# Mutating a nanobody against a bacterial UPF0175 family protein

The target is a bacterial UPF0175 family protein, or possibly one domain of it: MNIDIQLQLPESIFSTLHKGKDEIATLLKLCTAVKLYELQQLSQERAAELADMTRTEFLLALRDFKISPYQYSFDDAKQEVKAIIGR

The starting nanobody, numbered sequentially along its chain, is: QVQLQESGGGSVQAGGSLKLSCAASGRSISGYRIGWFRQAPGQDREFVATIHPLGIALYADSVKGRFTISRDNAKNTGYLQMNSLKPEDTAVYYCAAVPASKRPRIENYAYWGQGTQVTVSS

Modelled complex:
């Protein structure tokens, strides 16, 4: 189930980027998904869903942003600490 | 409503190259994935490549490294550059479009072209 939202954007952004409404909307969703994933607020699956991408497409997009597909050092460290403590 | 028309097919010798085009009309496809599929006689239609509105491309293993999908949103057109062609690539090639919000499964592609023949002789 999707929820519609409306945004107003400065006209200059469309002319500067040479993009129409559909392209800007797609770009906004991807950039938001990528950043929220980098900030560890979304999983890969949820970020891909926000971006209207498959998980594979999203992982390839992360490479283009030079962002690691691993949230390894934070999530893996949390899991390793939990395993050591045994609780 | 979107109408898709493939062009650029033809006959080439093995090792040759062809570039297919998929021209869209009726509305902008800038929010759609463009996909290429192919069908040889007596075979099911098979996935070849797809390209997301933002340019992220996926390929079938059988064509990876030889084919390149691209798009030009200003011209409302998708492309498939086919290099190092093999006799096994002989098929009718179809372009198709699906909204980016849908899963890119073959049954979700809403618009299809009529197909263009590619023949690769050994």

All structures and binding outcomes described here come from computation rather than experiment.

## Trial 1: S30A and S101R

In the binder, S30 of CDR1 rests against target E23, while S101 of CDR3 grazes target D52. Mutating them to alanine and arginine is predicted to be harmless but no improvement, so the starting design remains the running best. A30 keeps the same contact, and R101 only skims target N2 and D52.

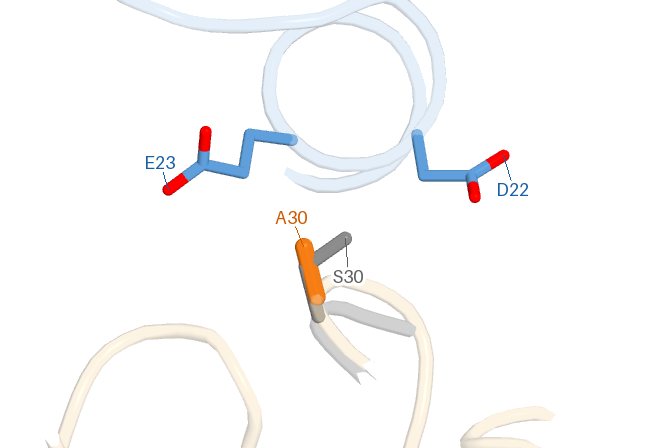
Binder mutation S30A, with the old side chain in gray, the new one in orange, and target D22 and E23 in blue. Dashes in these pictures mark polar contacts in a single prediction; the discussion ignores those that don't recur across predictions.

## Trial 2: L54F

Binder L54 in CDR2 lies against the target's helical residues T26 and L30. With phenylalanine there, predicted affinity falls. No reliable binding arrangement emerges, perhaps because the ring is too bulky for this spot.

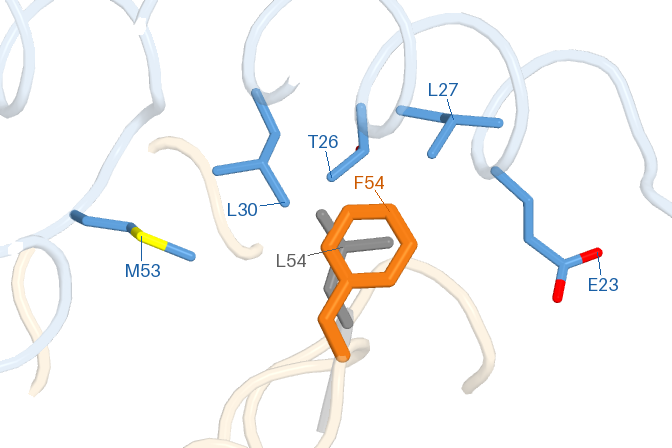
L54F beside target T26, L27 and L30.

## Trial 3: R33N

Binder R33 in CDR1 hydrogen-bonds to the backbone of target D52 and forms a salt bridge with target E57. Replacing it with asparagine is expected to reduce affinity. The variant cannot be placed with confidence, but a short, neutral amide probably cannot reproduce both interactions.

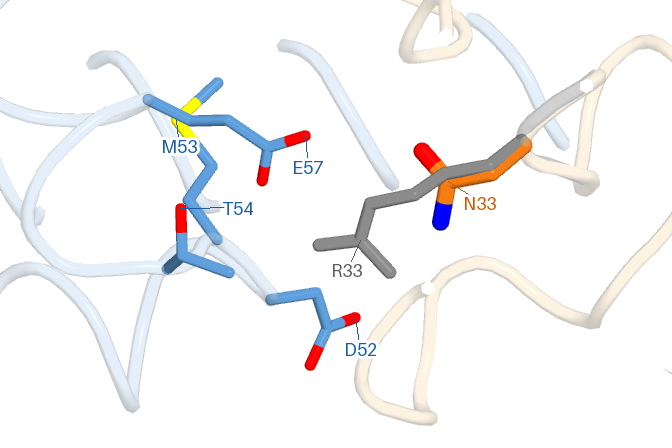
R33N, overlaid on the earlier pose, near target D52 and E57.

## Trial 4: L58I and S101R

Binder L58 in CDR2, which sits against target T56 and E57, becomes isoleucine, and S101, at the fringe of target D52, becomes arginine. The pair is predicted to be helpful, and both mutations enter the running best. Each new residue keeps its predecessor's partners, so the contacts neither explain the gain nor show which mutation supplies it.

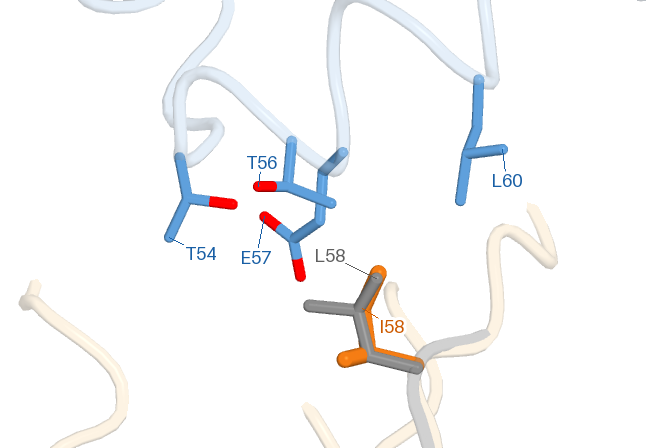
L58I next to target T56 and E57.

## Trial 5: S30R

Arginine replaces binder S30, which now lightly brushes target D22 and E23. Predicted affinity falls, and serine stays. The modelled complex is too uncertain to show why, though nearby acidic residues evidently do not guarantee that a positive charge will help.

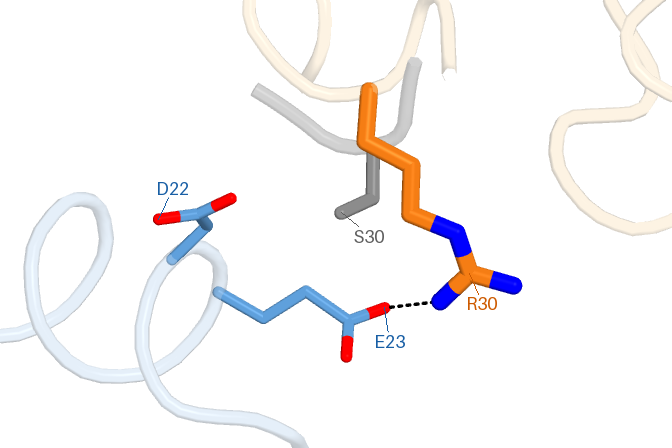
S30R near target D22 and E23.

## Trial 6: A57V and R101T

Binder A57 in CDR2 has only glancing contact with target L60, as does binder R101 with target D52. Introducing valine and threonine, respectively, is predicted to be harmful. No dependable pose results. Either β-branched side chain might disturb its loop, but their effects cannot be separated.

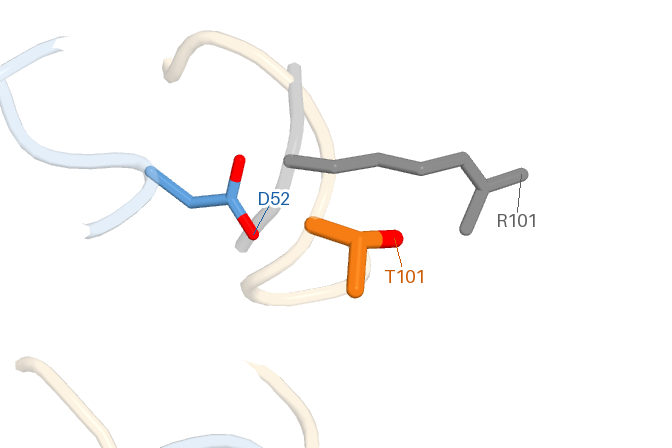
R101T beside target D52.

## Trial 7: V98I and R101S

In CDR3, V98, which has no consistent target contact, becomes isoleucine, while R101, on the edge of target D52, reverts to serine. Predicted affinity is about unchanged, and the running best stands. I98 also lacks a steady partner, and S101 grazes the same aspartate. Arginine thus looks dispensable, hinting that L58I matters more in trial 4, although it is never tested alone.

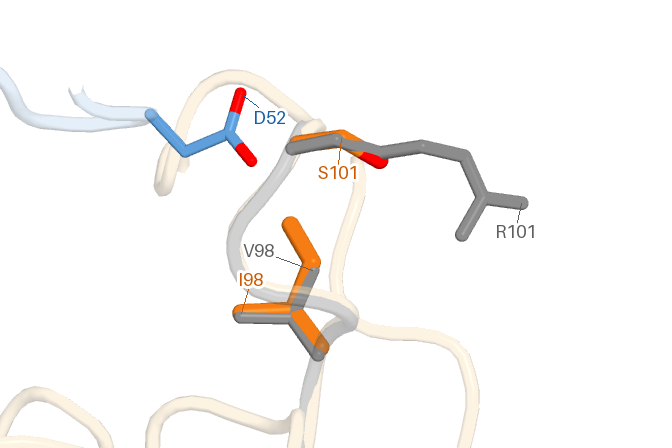
R101S and V98I, shown with target D52.

## Trial 8: R33G, A100S and R101L

Glycine replaces binder R33, the link to target D52 and E57, while serine and leucine replace CDR3 residues A100 and R101, both marginal neighbors of that aspartate. The combination is predicted to be severely damaging, and the binder's placement becomes uncertain. Losing the R33 hydrogen bond and salt bridge is a likely cause, given trial 3, though the other mutations may contribute.

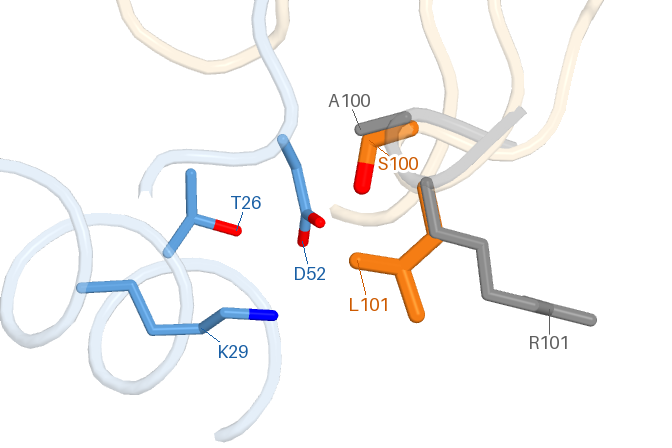
R101L and A100S, overlaid on the earlier pose, with target T26, K29 and D52.

## Trial 9: R33L and L54K

Binder R33, bonded to target D52 and E57, becomes leucine, and binder L54, nestled against target T26, L27 and L30, becomes lysine. Predicted affinity falls sharply. There is no trustworthy structure to inspect, but the pair plausibly removes a useful charge while adding one beside a largely nonpolar patch.

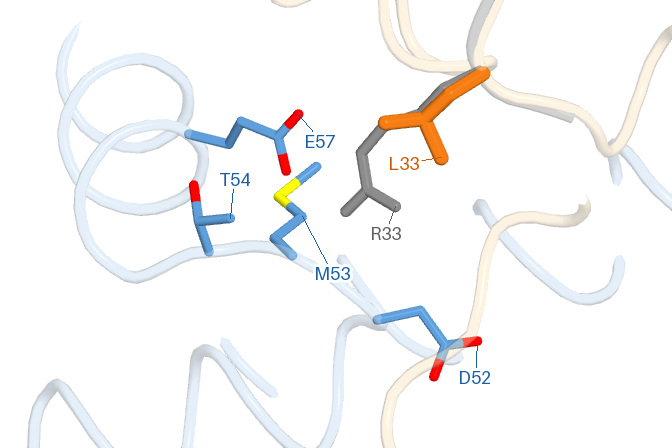
R33L, superimposed on the earlier pose, near target D52 and E57.

## Trial 10: L54F and R101P

Phenylalanine replaces binder L54 against target T26, L27 and L30, and proline replaces binder R101 at the margin of target D52. Together they are expected to reduce affinity. The binding mode is unresolved, as with L54F alone, so crowding may again be responsible; any effect of proline's rigidity is unknown.

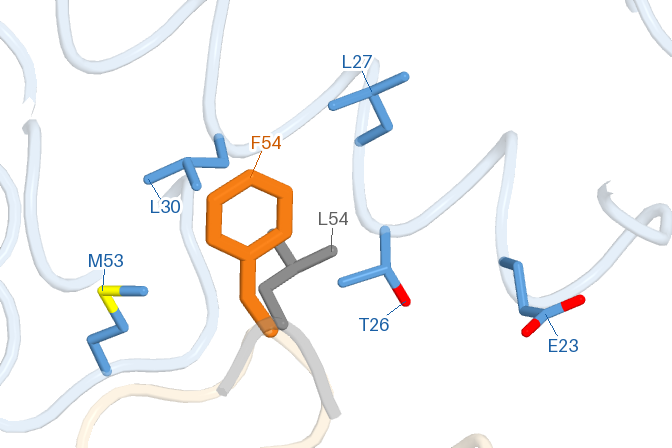
L54F among target T26, L27, L30 and M53.

## Trial 11: H52L and R103S

Binder H52 in CDR2 hydrogen-bonds to the target's D52 backbone and leans on its M53 and E57, while R103 in CDR3 just reaches target M53 and T54. Mutating them to leucine and serine is predicted to be very harmful. No convincing complex forms in the model. Leucine's side chain cannot make histidine's hydrogen bond, a possible explanation, although R103S also removes a positive charge near an acidic surface.

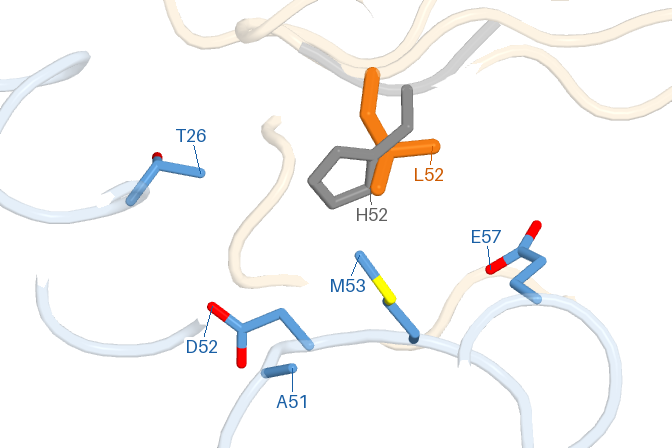
H52L beside target D52, M53 and E57.

## Trial 12: L54N, A100K and R101H

Binder L54, which contacts target T26, L27 and L30, becomes asparagine; binder A100 and R101, both skirting target D52, become lysine and histidine. Predicted affinity drops steeply, and the pose is left in doubt. A polar amide may suit the target's leucines poorly, or lysine may crowd position 100, but neither mutation is isolated.

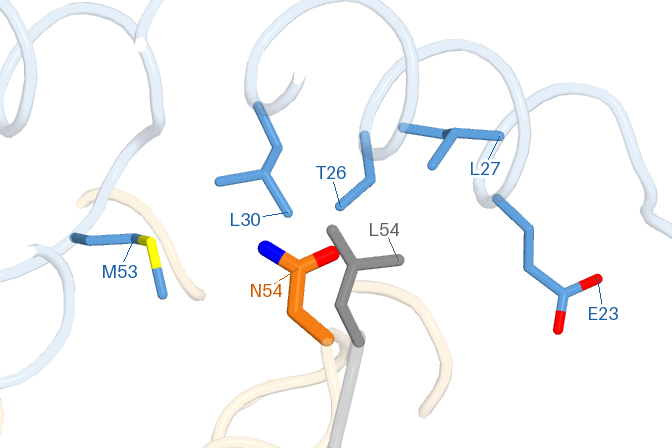
L54N facing target T26, L27 and L30.

## Trial 13: L54A

Alanine replaces binder L54, which lies against target T26, L27 and L30. This mutation is expected to enhance affinity greatly and joins the running best. A54 makes only faint contact with target T26, L30 and M53, so tighter packing of this residue does not explain the gain. A small nonpolar side chain may instead let CDR2 settle more comfortably, consistent with the poorer predictions for variants carrying the larger phenylalanine, lysine or asparagine.

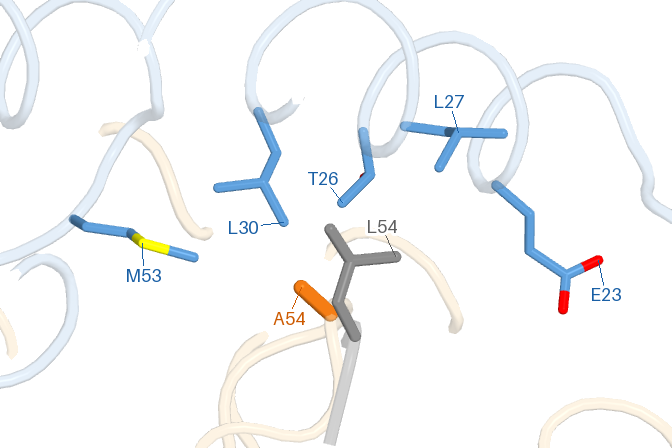
L54A near target T26, L30 and M53.

## Trial 14: T50H, I56Y and V98I

In CDR2, T50 scarcely reaches target E57, and I56 rests on target E57, L60 and A61; V98 in CDR3 has no steady partner. With histidine, tyrosine and isoleucine in their respective places, predicted affinity rises, and all three are carried forward.

Binder H50 now hydrogen-bonds to target E57. The Y56 ring spreads over target M53, L60, A61 and D64, and the residue also hydrogen-bonds to that aspartate, while binder I98 still makes no lasting contact. Tyrosine's ring and hydroxyl seem well matched to a nonpolar patch with an acidic rim, but the credit belongs to the set.

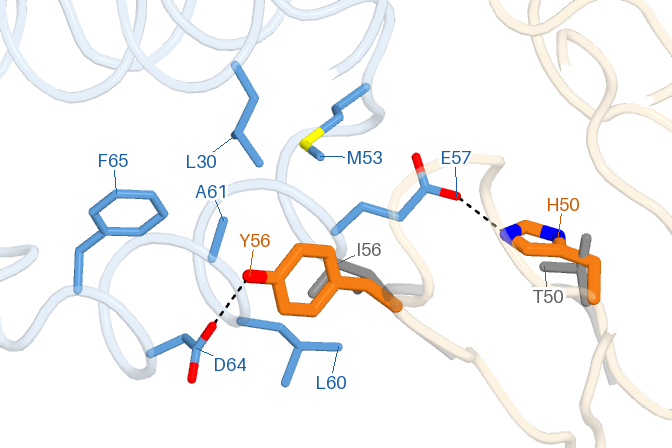
I56Y and T50H with target M53, E57, L60, A61 and D64.

## Trial 15: S30R and Y56A

Binder S30, now hydrogen-bonded to target D22, becomes arginine, and binder Y56, covering target M53, L60, A61 and D64, becomes alanine. The pair is predicted to be highly damaging. R30 gains a salt bridge with target E23, but the binder's framework residue N73 loses its packing there, and A56 contacts only target E57. Removing the ring is probably costly, though S30R is also predicted to be harmful alone in trial 5.

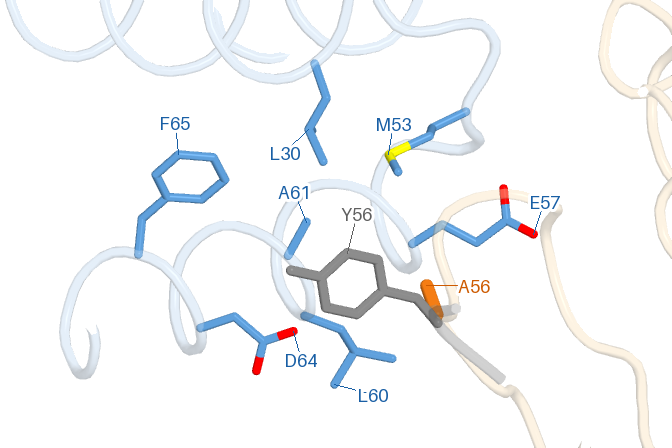
Y56A beside target M53, E57, L60 and D64.

## Trial 16: I58L and P104V

Binder I58, against target T56 and E57, reverts to leucine, and P104 in CDR3, against target T54, becomes valine. A large fall in predicted affinity follows. L58 now meets target V81 and V104 meets target I84, indicating a different binding arrangement. Because leucine is compatible with the original site in the starting design, losing proline's constraint on CDR3 may be involved.

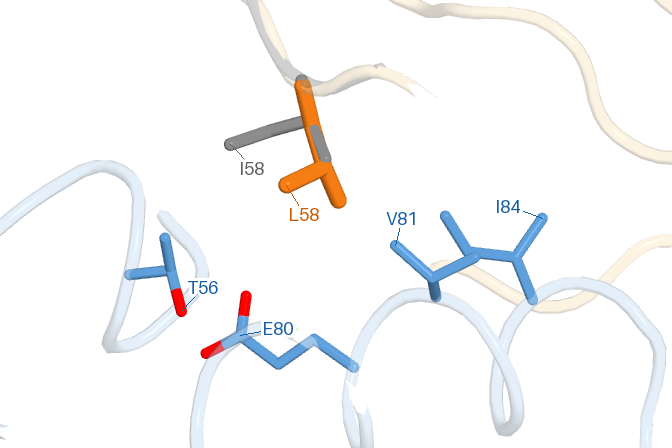
I58L, with the old binder overlaid on the new pose, near target T56, V81 and I84.

## Trial 17: A100H

Histidine replaces binder A100, which only grazes target D52. The mutation is expected to reduce affinity substantially and is not kept. H100 both presses against and hydrogen-bonds to that aspartate, yet binder N73 loses its packing on target E23. The larger side chain may shift the binder, gaining a local bond at the expense of the overall fit.

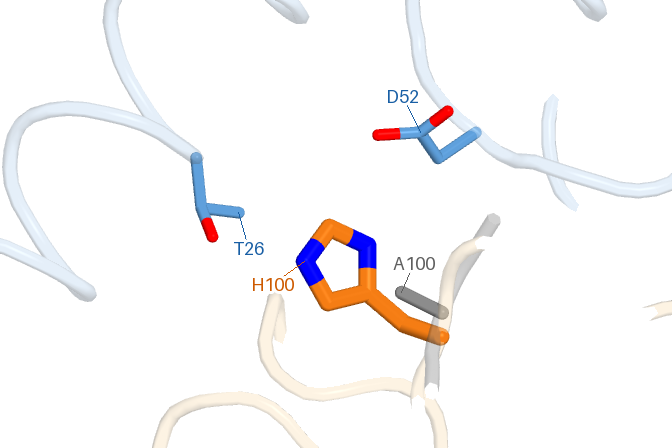
A100H with target T26 and D52.

## The final design and the target's preferences

The overall best is the design from trial 14, which carries T50H, L54A, I56Y, L58I, V98I and S101R. It has a confidently modelled interface and is predicted to bind far better than the starting nanobody.

Its sequence is: QVQLQESGGGSVQAGGSLKLSCAASGRSISGYRIGWFRQAPGQDREFVAHIHPAGYAIYADSVKGRFTISRDNAKNTGYLQMNSLKPEDTAVYYCAAIPARKRPRIENYAYWGQGTQVTVSS

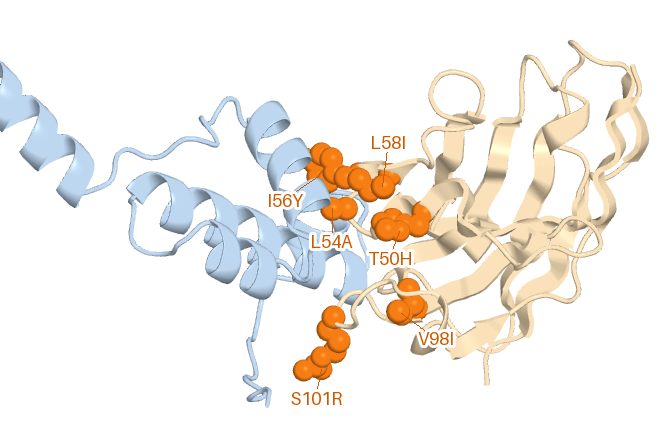
The final complex, with the target in pale blue, the binder in pale orange and side chains that differ from the start as orange spheres.

The predictions favor a polar core aimed at two target residues: binder R33 and H52 hydrogen-bond to the backbone of target D52, while binder R33 and H50 engage target E57. Around this core, they favor tyrosine at binder position 56 to span target M53, L60, A61 and D64, isoleucine at 58 against target T56 and E57, and proline at 104 against target T54. At the edge, the binder's small polar S30 and N73 hydrogen-bond to target D22 and E23, respectively. Binder position 101 accepts serine or arginine.

Single mutations give the clearest guidance on the binder: keep R33, use alanine at 54 and 100, and avoid arginine at 30. Combined mutations also argue against replacing H52, Y56 or P104. Added bulk at 54 or 100 is disfavored, even when, as with H100, it brings a new hydrogen bond.